The target is a MOSC domain-containing protein from Intrasporangiaceae.

Target sequence: MNATVSSLYIYPDSDSPGQELDSVDVTPSGPEGNRSKKHAVHLVSVDDYVATHPKANIVLDMDASVLARLVGEVVRLGDCTLRVTQSPSQCAGVYAEVVTPGSIAVDDELQVATA

Starting nanobody, numbered sequentially along the chain: QVQLVETGGGLVQPGGSLRLSCTASGFNIEDFSLRWVRQAPGKGLEWLSGIRLSDGKITYADSVKGRFTISRDNAKNTLYLQMNSLQPDDTAVYFCAAREVVPVGRNQYLVLRTYWGQGTQVTVSS

A model of the two together, with the target as the first chain:
């Protein structure tokens, strides 16, 4: 799997535009500085990001269908490990919970733990 | 006052080599995240390589890995892209970019702005 992090965002509150990050610390509750949300992390493909601009934290250079098939898998990005839990009902991408906190940076490669 | 200027583009035969330079004025490149991107005719921007400020890591797109080498000379305030084994598909306008980033936490860097050069044309044709 050669998908990489294309861009990173946090959304500090619901009324502000997102802040683009070159790297981010991911805590057990999600990216540091992000508004508290039911789902800790939101990942999306580049094509879906460009098409609908969901308020996602991690934009990945991979096919959206490949990303959706990661539901149920554990993935590593940089020092951070995430469990992909579900697809949202009303926006693109997938949600994840944090297994191992750590930093993620642009250009980090996504690795599937059970690949 | 801030400026990036690319040089070194031109016409080259398939299999040939070119070295692109990107010289900055108005800021020190050692304080920025640095990137090379290209735009082929009728296509969008394609990221090629970068030097990340936070940890100094160098990365490459799969399409250029093993053929292109990014480097910098902080004393000359210049970023380089050595391009080997060039093919017609490498024909594009090549841009350098410098991303101004600031730390906002441990291992967390905010992007403030990106400076772009005007680009230099590379044409690979027999």
């Amino acid at each position: 799997m050669n998908a990489t992090v294309s861009s990173l965002y946090i959304y500090p509150d619901s009324d502000s535009p997102g802040q683009e990050l070159d790297s981010v610390d991911v805590t057990p509750s999600g990216p540091e500085g992000n508004r508290s949300k039911k789902h800790a992390v939101h990942l999306v493909s580049v094509d879906d990001y460009v098409a609908t601009h969901p308020k996602a934290n991690i934009v990945l250079d991979m096919d959206a269908s490949v990303l959706a098939r990661l539901v149920g898998e554990v993935v590593r990005l940089g020092d951070c490990t995430l469990r992909v839990t579900q697809s949202p009902s009303q926006c693109a991408g997938v949600y994840a919970e944090v297994v191992t906190p750590g930093s993620i940076a642009v250009d980090d490669e996504l690795q599937v733990a059970t690949a | 006052q801030v400026q990036l200027v690319e040089t070194g583009g031109g016409l080259v035969q398939p299999g040939g080599s070119l070295r692109l330079s990107c010289t900055a004025s108005g800021f020190n490149i050692e304080d920025f995240s640095l990137r090379w991107v290209r735009q082929a005719p009728g296509k969008g921007l394609e990221w090629l390589s970068g030097i990340r400020l936070s940890d100094g890591k160098i990365t490459y797109a799969d399409s250029v890995k093993g053929r292109f080498t990014i480097s910098r000379d902080n004393a000359k305030n210049t970023l380089y892209l050595q391009m080997n084994s060039l093919q017609p598909d490498d024909t594009a306008v090549y841009f350098c970019a410098a991303r101004e980033v600031v730390p906002v936490g441990r291992n967390q860097y905010l992007v403030l702005r990106t400076y772009w050069g005007q680009g230099t044309q590379v044409t690979v044709s027999s």

All structures and binding effects described here are computed estimates that await experimental confirmation.

The first mutant carries R52M in CDR2 of the binder and ranks worse than the starting design. R52 rests against target A105, hydrogen-bonds to the backbone of target V106 and forms a salt bridge with target D108. Methionine can replace neither polar interaction, which may explain why the mutant has no reliably modelled binding mode.

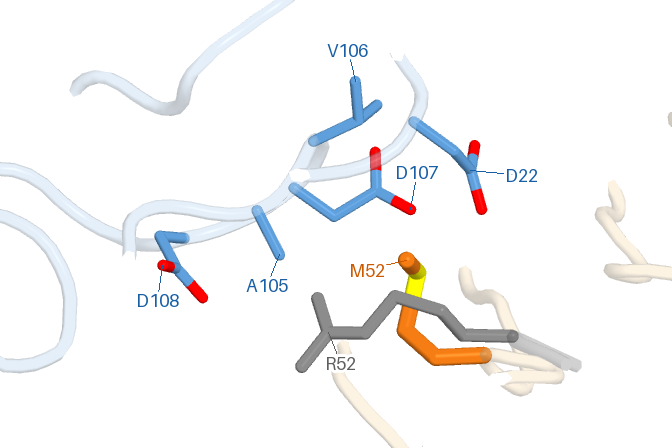
R52M near target A105, V106 and D108, with the old side chain in gray, the new one in orange and target residues in blue. Dashes in these pictures mark polar contacts in a single prediction; only those that persist from model to model count as bonds in the text.

With V101Y in CDR3, predicted affinity is far lower than for the starting design. The compact valine lies against target D22, whereas the tyrosine mutant cannot be placed with confidence. There may be too little room for an aromatic ring.

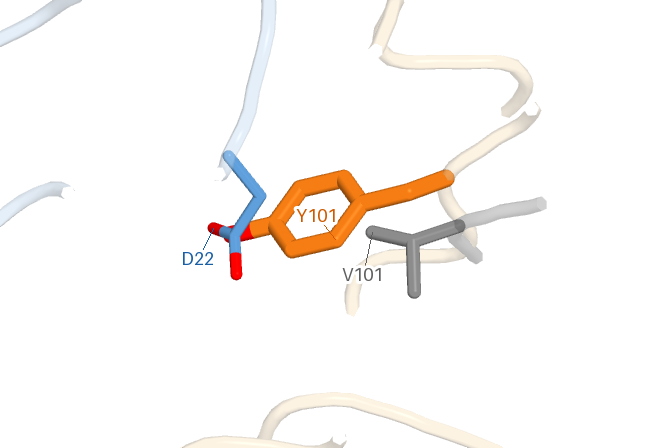
V101Y overlaid on the earlier design's pose, beside target D22.

Q108P, also in CDR3, scores far below the starting design. Q108 contacts target L21 and V24 and hydrogen-bonds to the backbone of target D25 and E32. Proline cannot donate hydrogen bonds and restricts the loop's shape, and either could explain the lack of a well-defined complex.

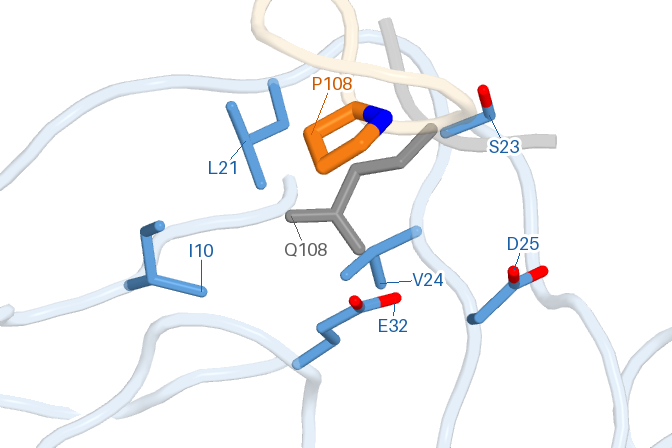
Q108P with target L21, V24, D25 and E32.

The mutant combining E30R in CDR1 with L53K in CDR2 ranks better than the starting design and becomes the running best. Neither position touches the target consistently before or after substitution, so direct contacts do not explain the gain. A more positive binder may suit this acidic site, but the two contributions cannot be separated.

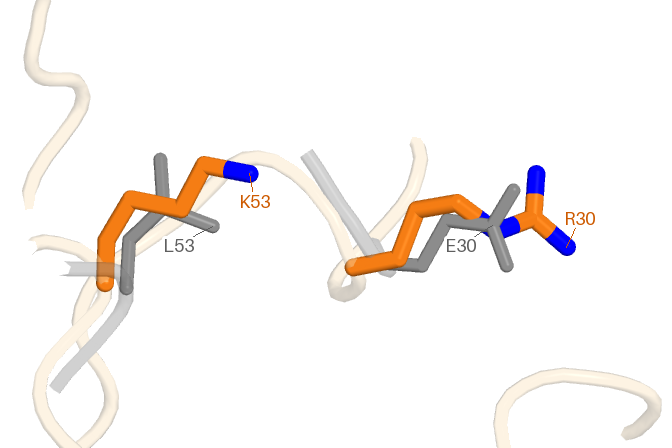
E30R and L53K, with no target residue close enough to be drawn.

On this new background, Q108M in CDR3 is predicted to bind more weakly. Methionine keeps the contacts with target L21 and V24 and reaches target I10, while binder N107 gains a backbone hydrogen bond with target V24. However, the hydrogen bonds to the backbone of target D25 and E32 disappear. As with proline, the result suggests that the glutamine amide matters, here more than added hydrophobic contact.

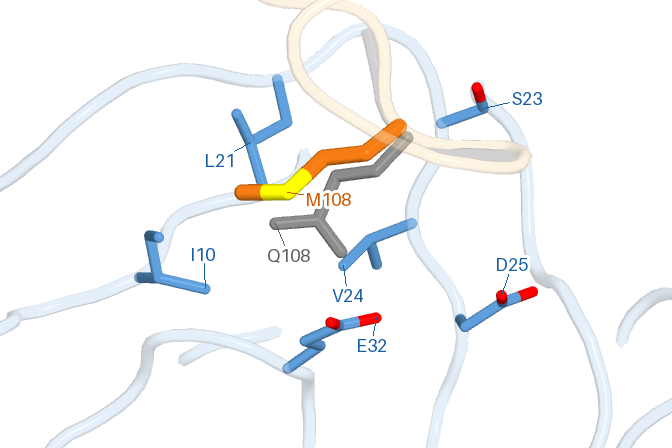
Q108M among target I10, L21, V24, D25 and E32.

V111Y in CDR3 is predicted to bind more tightly, and it joins E30R and L53K in the running best. Like valine, tyrosine pairs its backbone with that of target E20 and lies against target E20 and L21. Its contact with target D22 is gone, as is the salt bridge from binder R99 to target E20. The ring may cover this surface better, although no new contact accounts for the improvement.

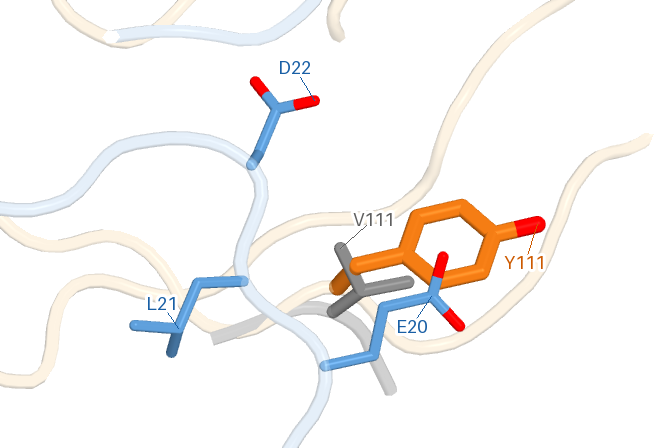
V111Y beside target E20, L21 and D22.

Together, R35L in CDR1 and Y111T in CDR3 are strongly disfavored by the calculation. Leucine cannot keep the salt bridge from R35 to target D107, and threonine offers target E20 and L21 less surface than tyrosine does. No dependable bound arrangement emerges, and either substitution could be responsible.

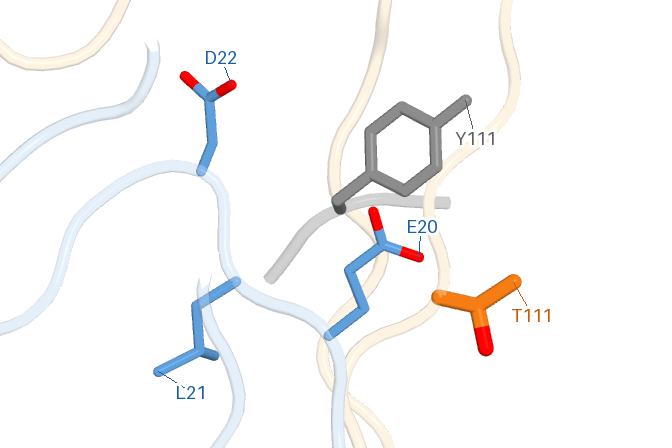
Y111T superimposed on the earlier design's pose, with target E20, L21 and D22.

A mutant with T59V in CDR2 and L110I in CDR3 ranks far worse than the running best. T59 only grazes target D107 in the running best, while L110 sits against target L21. Both substitutions preserve size, yet the binder's placement becomes uncertain. The lost hydroxyl at 59 or the branching next to the backbone at 110 might be the cause.

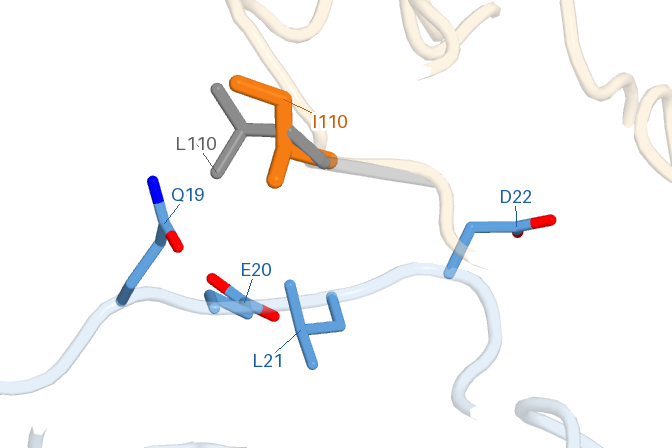
L110I near target Q19, E20, L21 and D22.

Predicted affinity is much lower when the CDR3 substitutions R99L and Y111N are combined. The first removes the charge that pairs with target D22, and the second removes the ring lying against target E20 and L21. The model finds no convincing complex, and this pair alone cannot show which loss matters more.

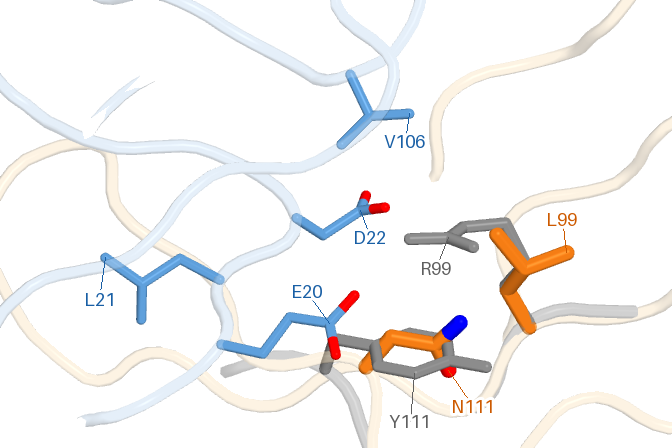
R99L and Y111N overlaid on the earlier design's pose, with target E20, L21, D22 and V106.

The single substitution Y111M scores far below the running best. Methionine retains the backbone hydrogen bond with target E20 and the packing against target E20 and L21, and binder R99 even regains its salt bridge to target E20. These contacts do not explain the drop, though a flexible chain may fit this surface less well than a rigid ring.

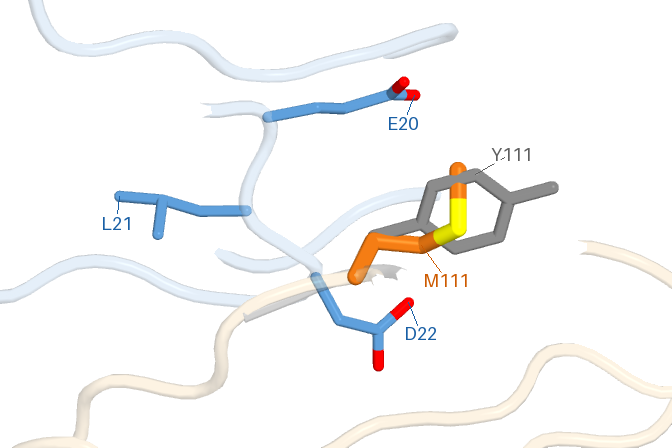
Y111M alongside target E20, L21 and D22.

Pairing S54E in CDR2 with L110W in CDR3 gives a mutant predicted to bind far more weakly. S54 lies just within reach of target S23 and A105, and L110 contacts target L21, but the mutant's contacts cannot be assigned reliably. Glutamate may be repelled by the acidic surface, or tryptophan may be too bulky for the leucine's place.

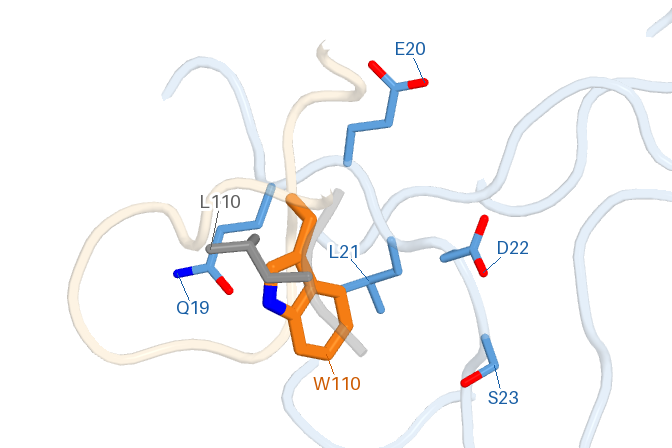
L110W superimposed on the earlier design's pose, near target Q19 through S23.

The calculation also strongly disfavors R52V in CDR2 combined with L110K in CDR3. V52 still touches target A105 but loses the hydrogen bond to target V106 and the salt bridge to target D108, which now pairs with binder K57. K110 lies against target Q19 instead of L21. The replacement salt bridge apparently cannot offset these changes, whose separate costs are unknown.

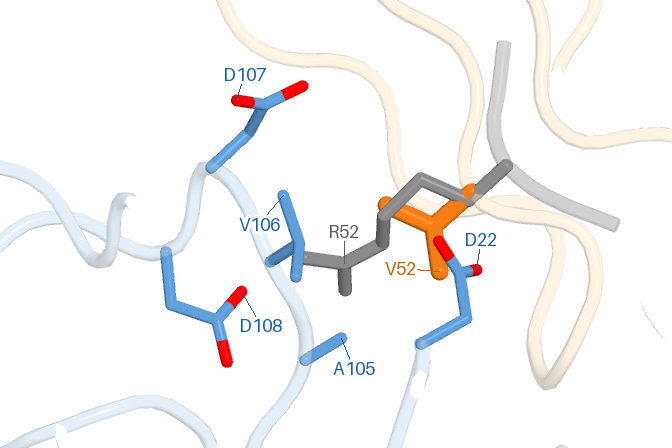
R52V with target A105, V106 and D108.

Y111N alone ranks far worse than the running best. With a small polar amide replacing the ring against target E20 and L21, the bound orientation is no longer well defined, plausibly because packing is lost. This substitution is thus sufficient for a large drop, so the earlier double mutant says little about R99L.

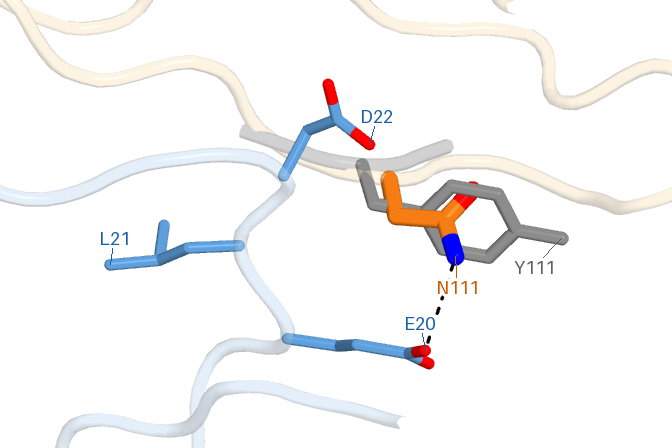
Y111N next to target E20, L21 and D22.

For S33D in CDR1 together with the CDR3 reversion Y111V, predicted affinity is far lower. S33 hydrogen-bonds to target D22 and Y111 covers target E20 and L21, whereas the mutant yields no trustworthy complex. The previous running best had V111 and still formed a defined interface, which implicates S33D in the additional damage. An aspartate here would probably repel target D22.

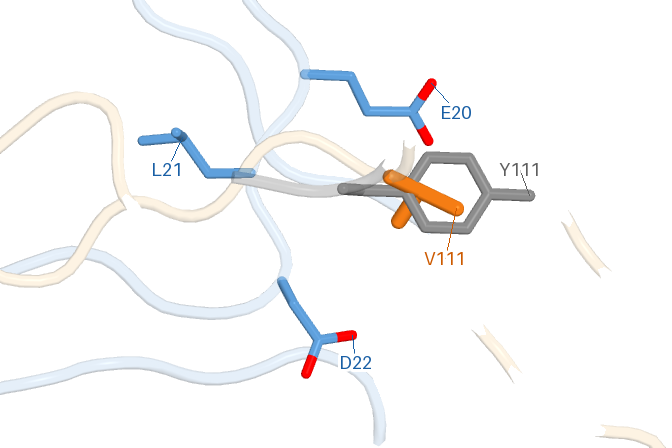
Y111V overlaid on the earlier design's pose, beside target E20, L21 and D22.

The CDR3 mutant R99Y is predicted to bind much more weakly than the running best. Tyrosine cannot reproduce the salt bridge from R99 to target D22, and the binding mode becomes uncertain. This suggests that the position needs positive charge and that bulk is no substitute.

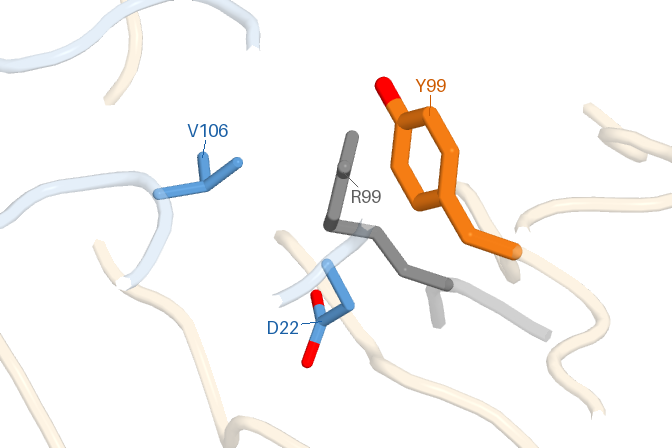
R99Y near target D22 and V106.

R35S in CDR1 scores far below the running best. Serine is short and neutral, so it cannot maintain the salt bridge to target D107, a likely reason that the mutant has no secure placement on the target.

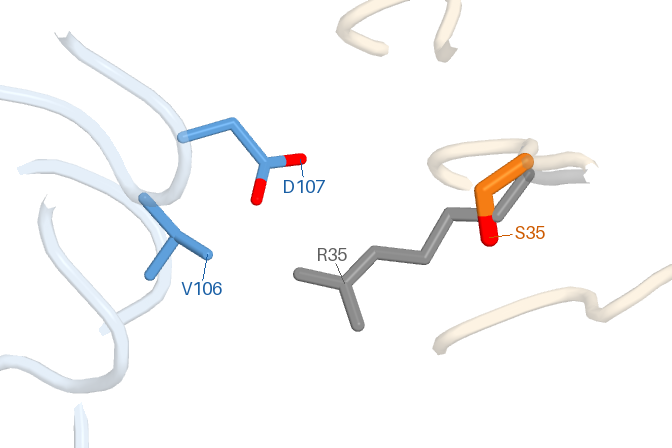
R35S superimposed on the earlier design's pose, with target V106 and D107.

The best design overall carries E30R, L53K and V111Y. It ranks far better than the starting nanobody, and its interface is predicted with moderate confidence.

Final sequence: QVQLVETGGGLVQPGGSLRLSCTASGFNIRDFSLRWVRQAPGKGLEWLSGIRKSDGKITYADSVKGRFTISRDNAKNTLYLQMNSLQPDDTAVYFCAAREVVPVGRNQYLYLRTYWGQGTQVTVSS

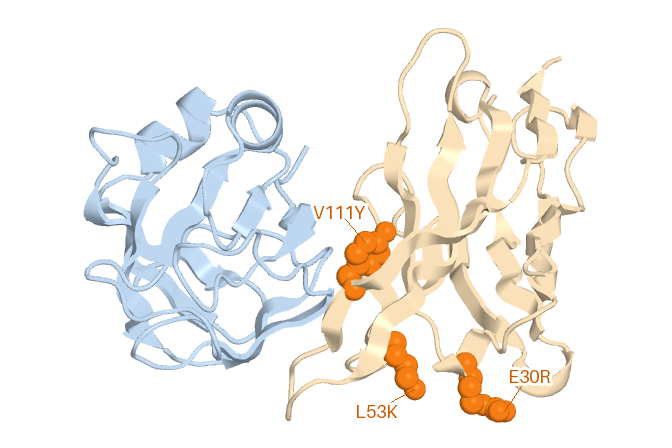
The final complex, with the target in pale blue, the binder in pale orange and the side chains of R30, K53 and Y111 as orange spheres.

The predictions favor a binder that meets this acidic surface with positive side chains. Binder R35, R52 and R99 pair with target D107, D108 and D22, respectively, and every tested replacement of these arginines alone lowers predicted affinity. Binder W47 also rests against target D107, and a small neutral hydrogen-bond donor at 33 appears to suit target D22. Away from direct contact, R30 and K53 are favored as a pair. Framework D62 hydrogen-bonds to target N2 but lies near the like charge of target E109, and it remains untested.

CDR3 supplies the close fit, with Y109 and Y111 pairing their backbones with the target stretch from E20 to S23 and N107 also hydrogen-bonding to target S23. Here the calculation prefers compact valine at 101, hydrogen-bonding glutamine at 108 and aromatic tyrosine at 111. Leucine at 110 is best retained against target L21, although its replacements appear only in double mutants. The predictions argue against removing the interface arginines, placing an acid beside target D22, introducing a large ring at 101, using proline or methionine at 108, or giving position 111 a small polar or flexible side chain.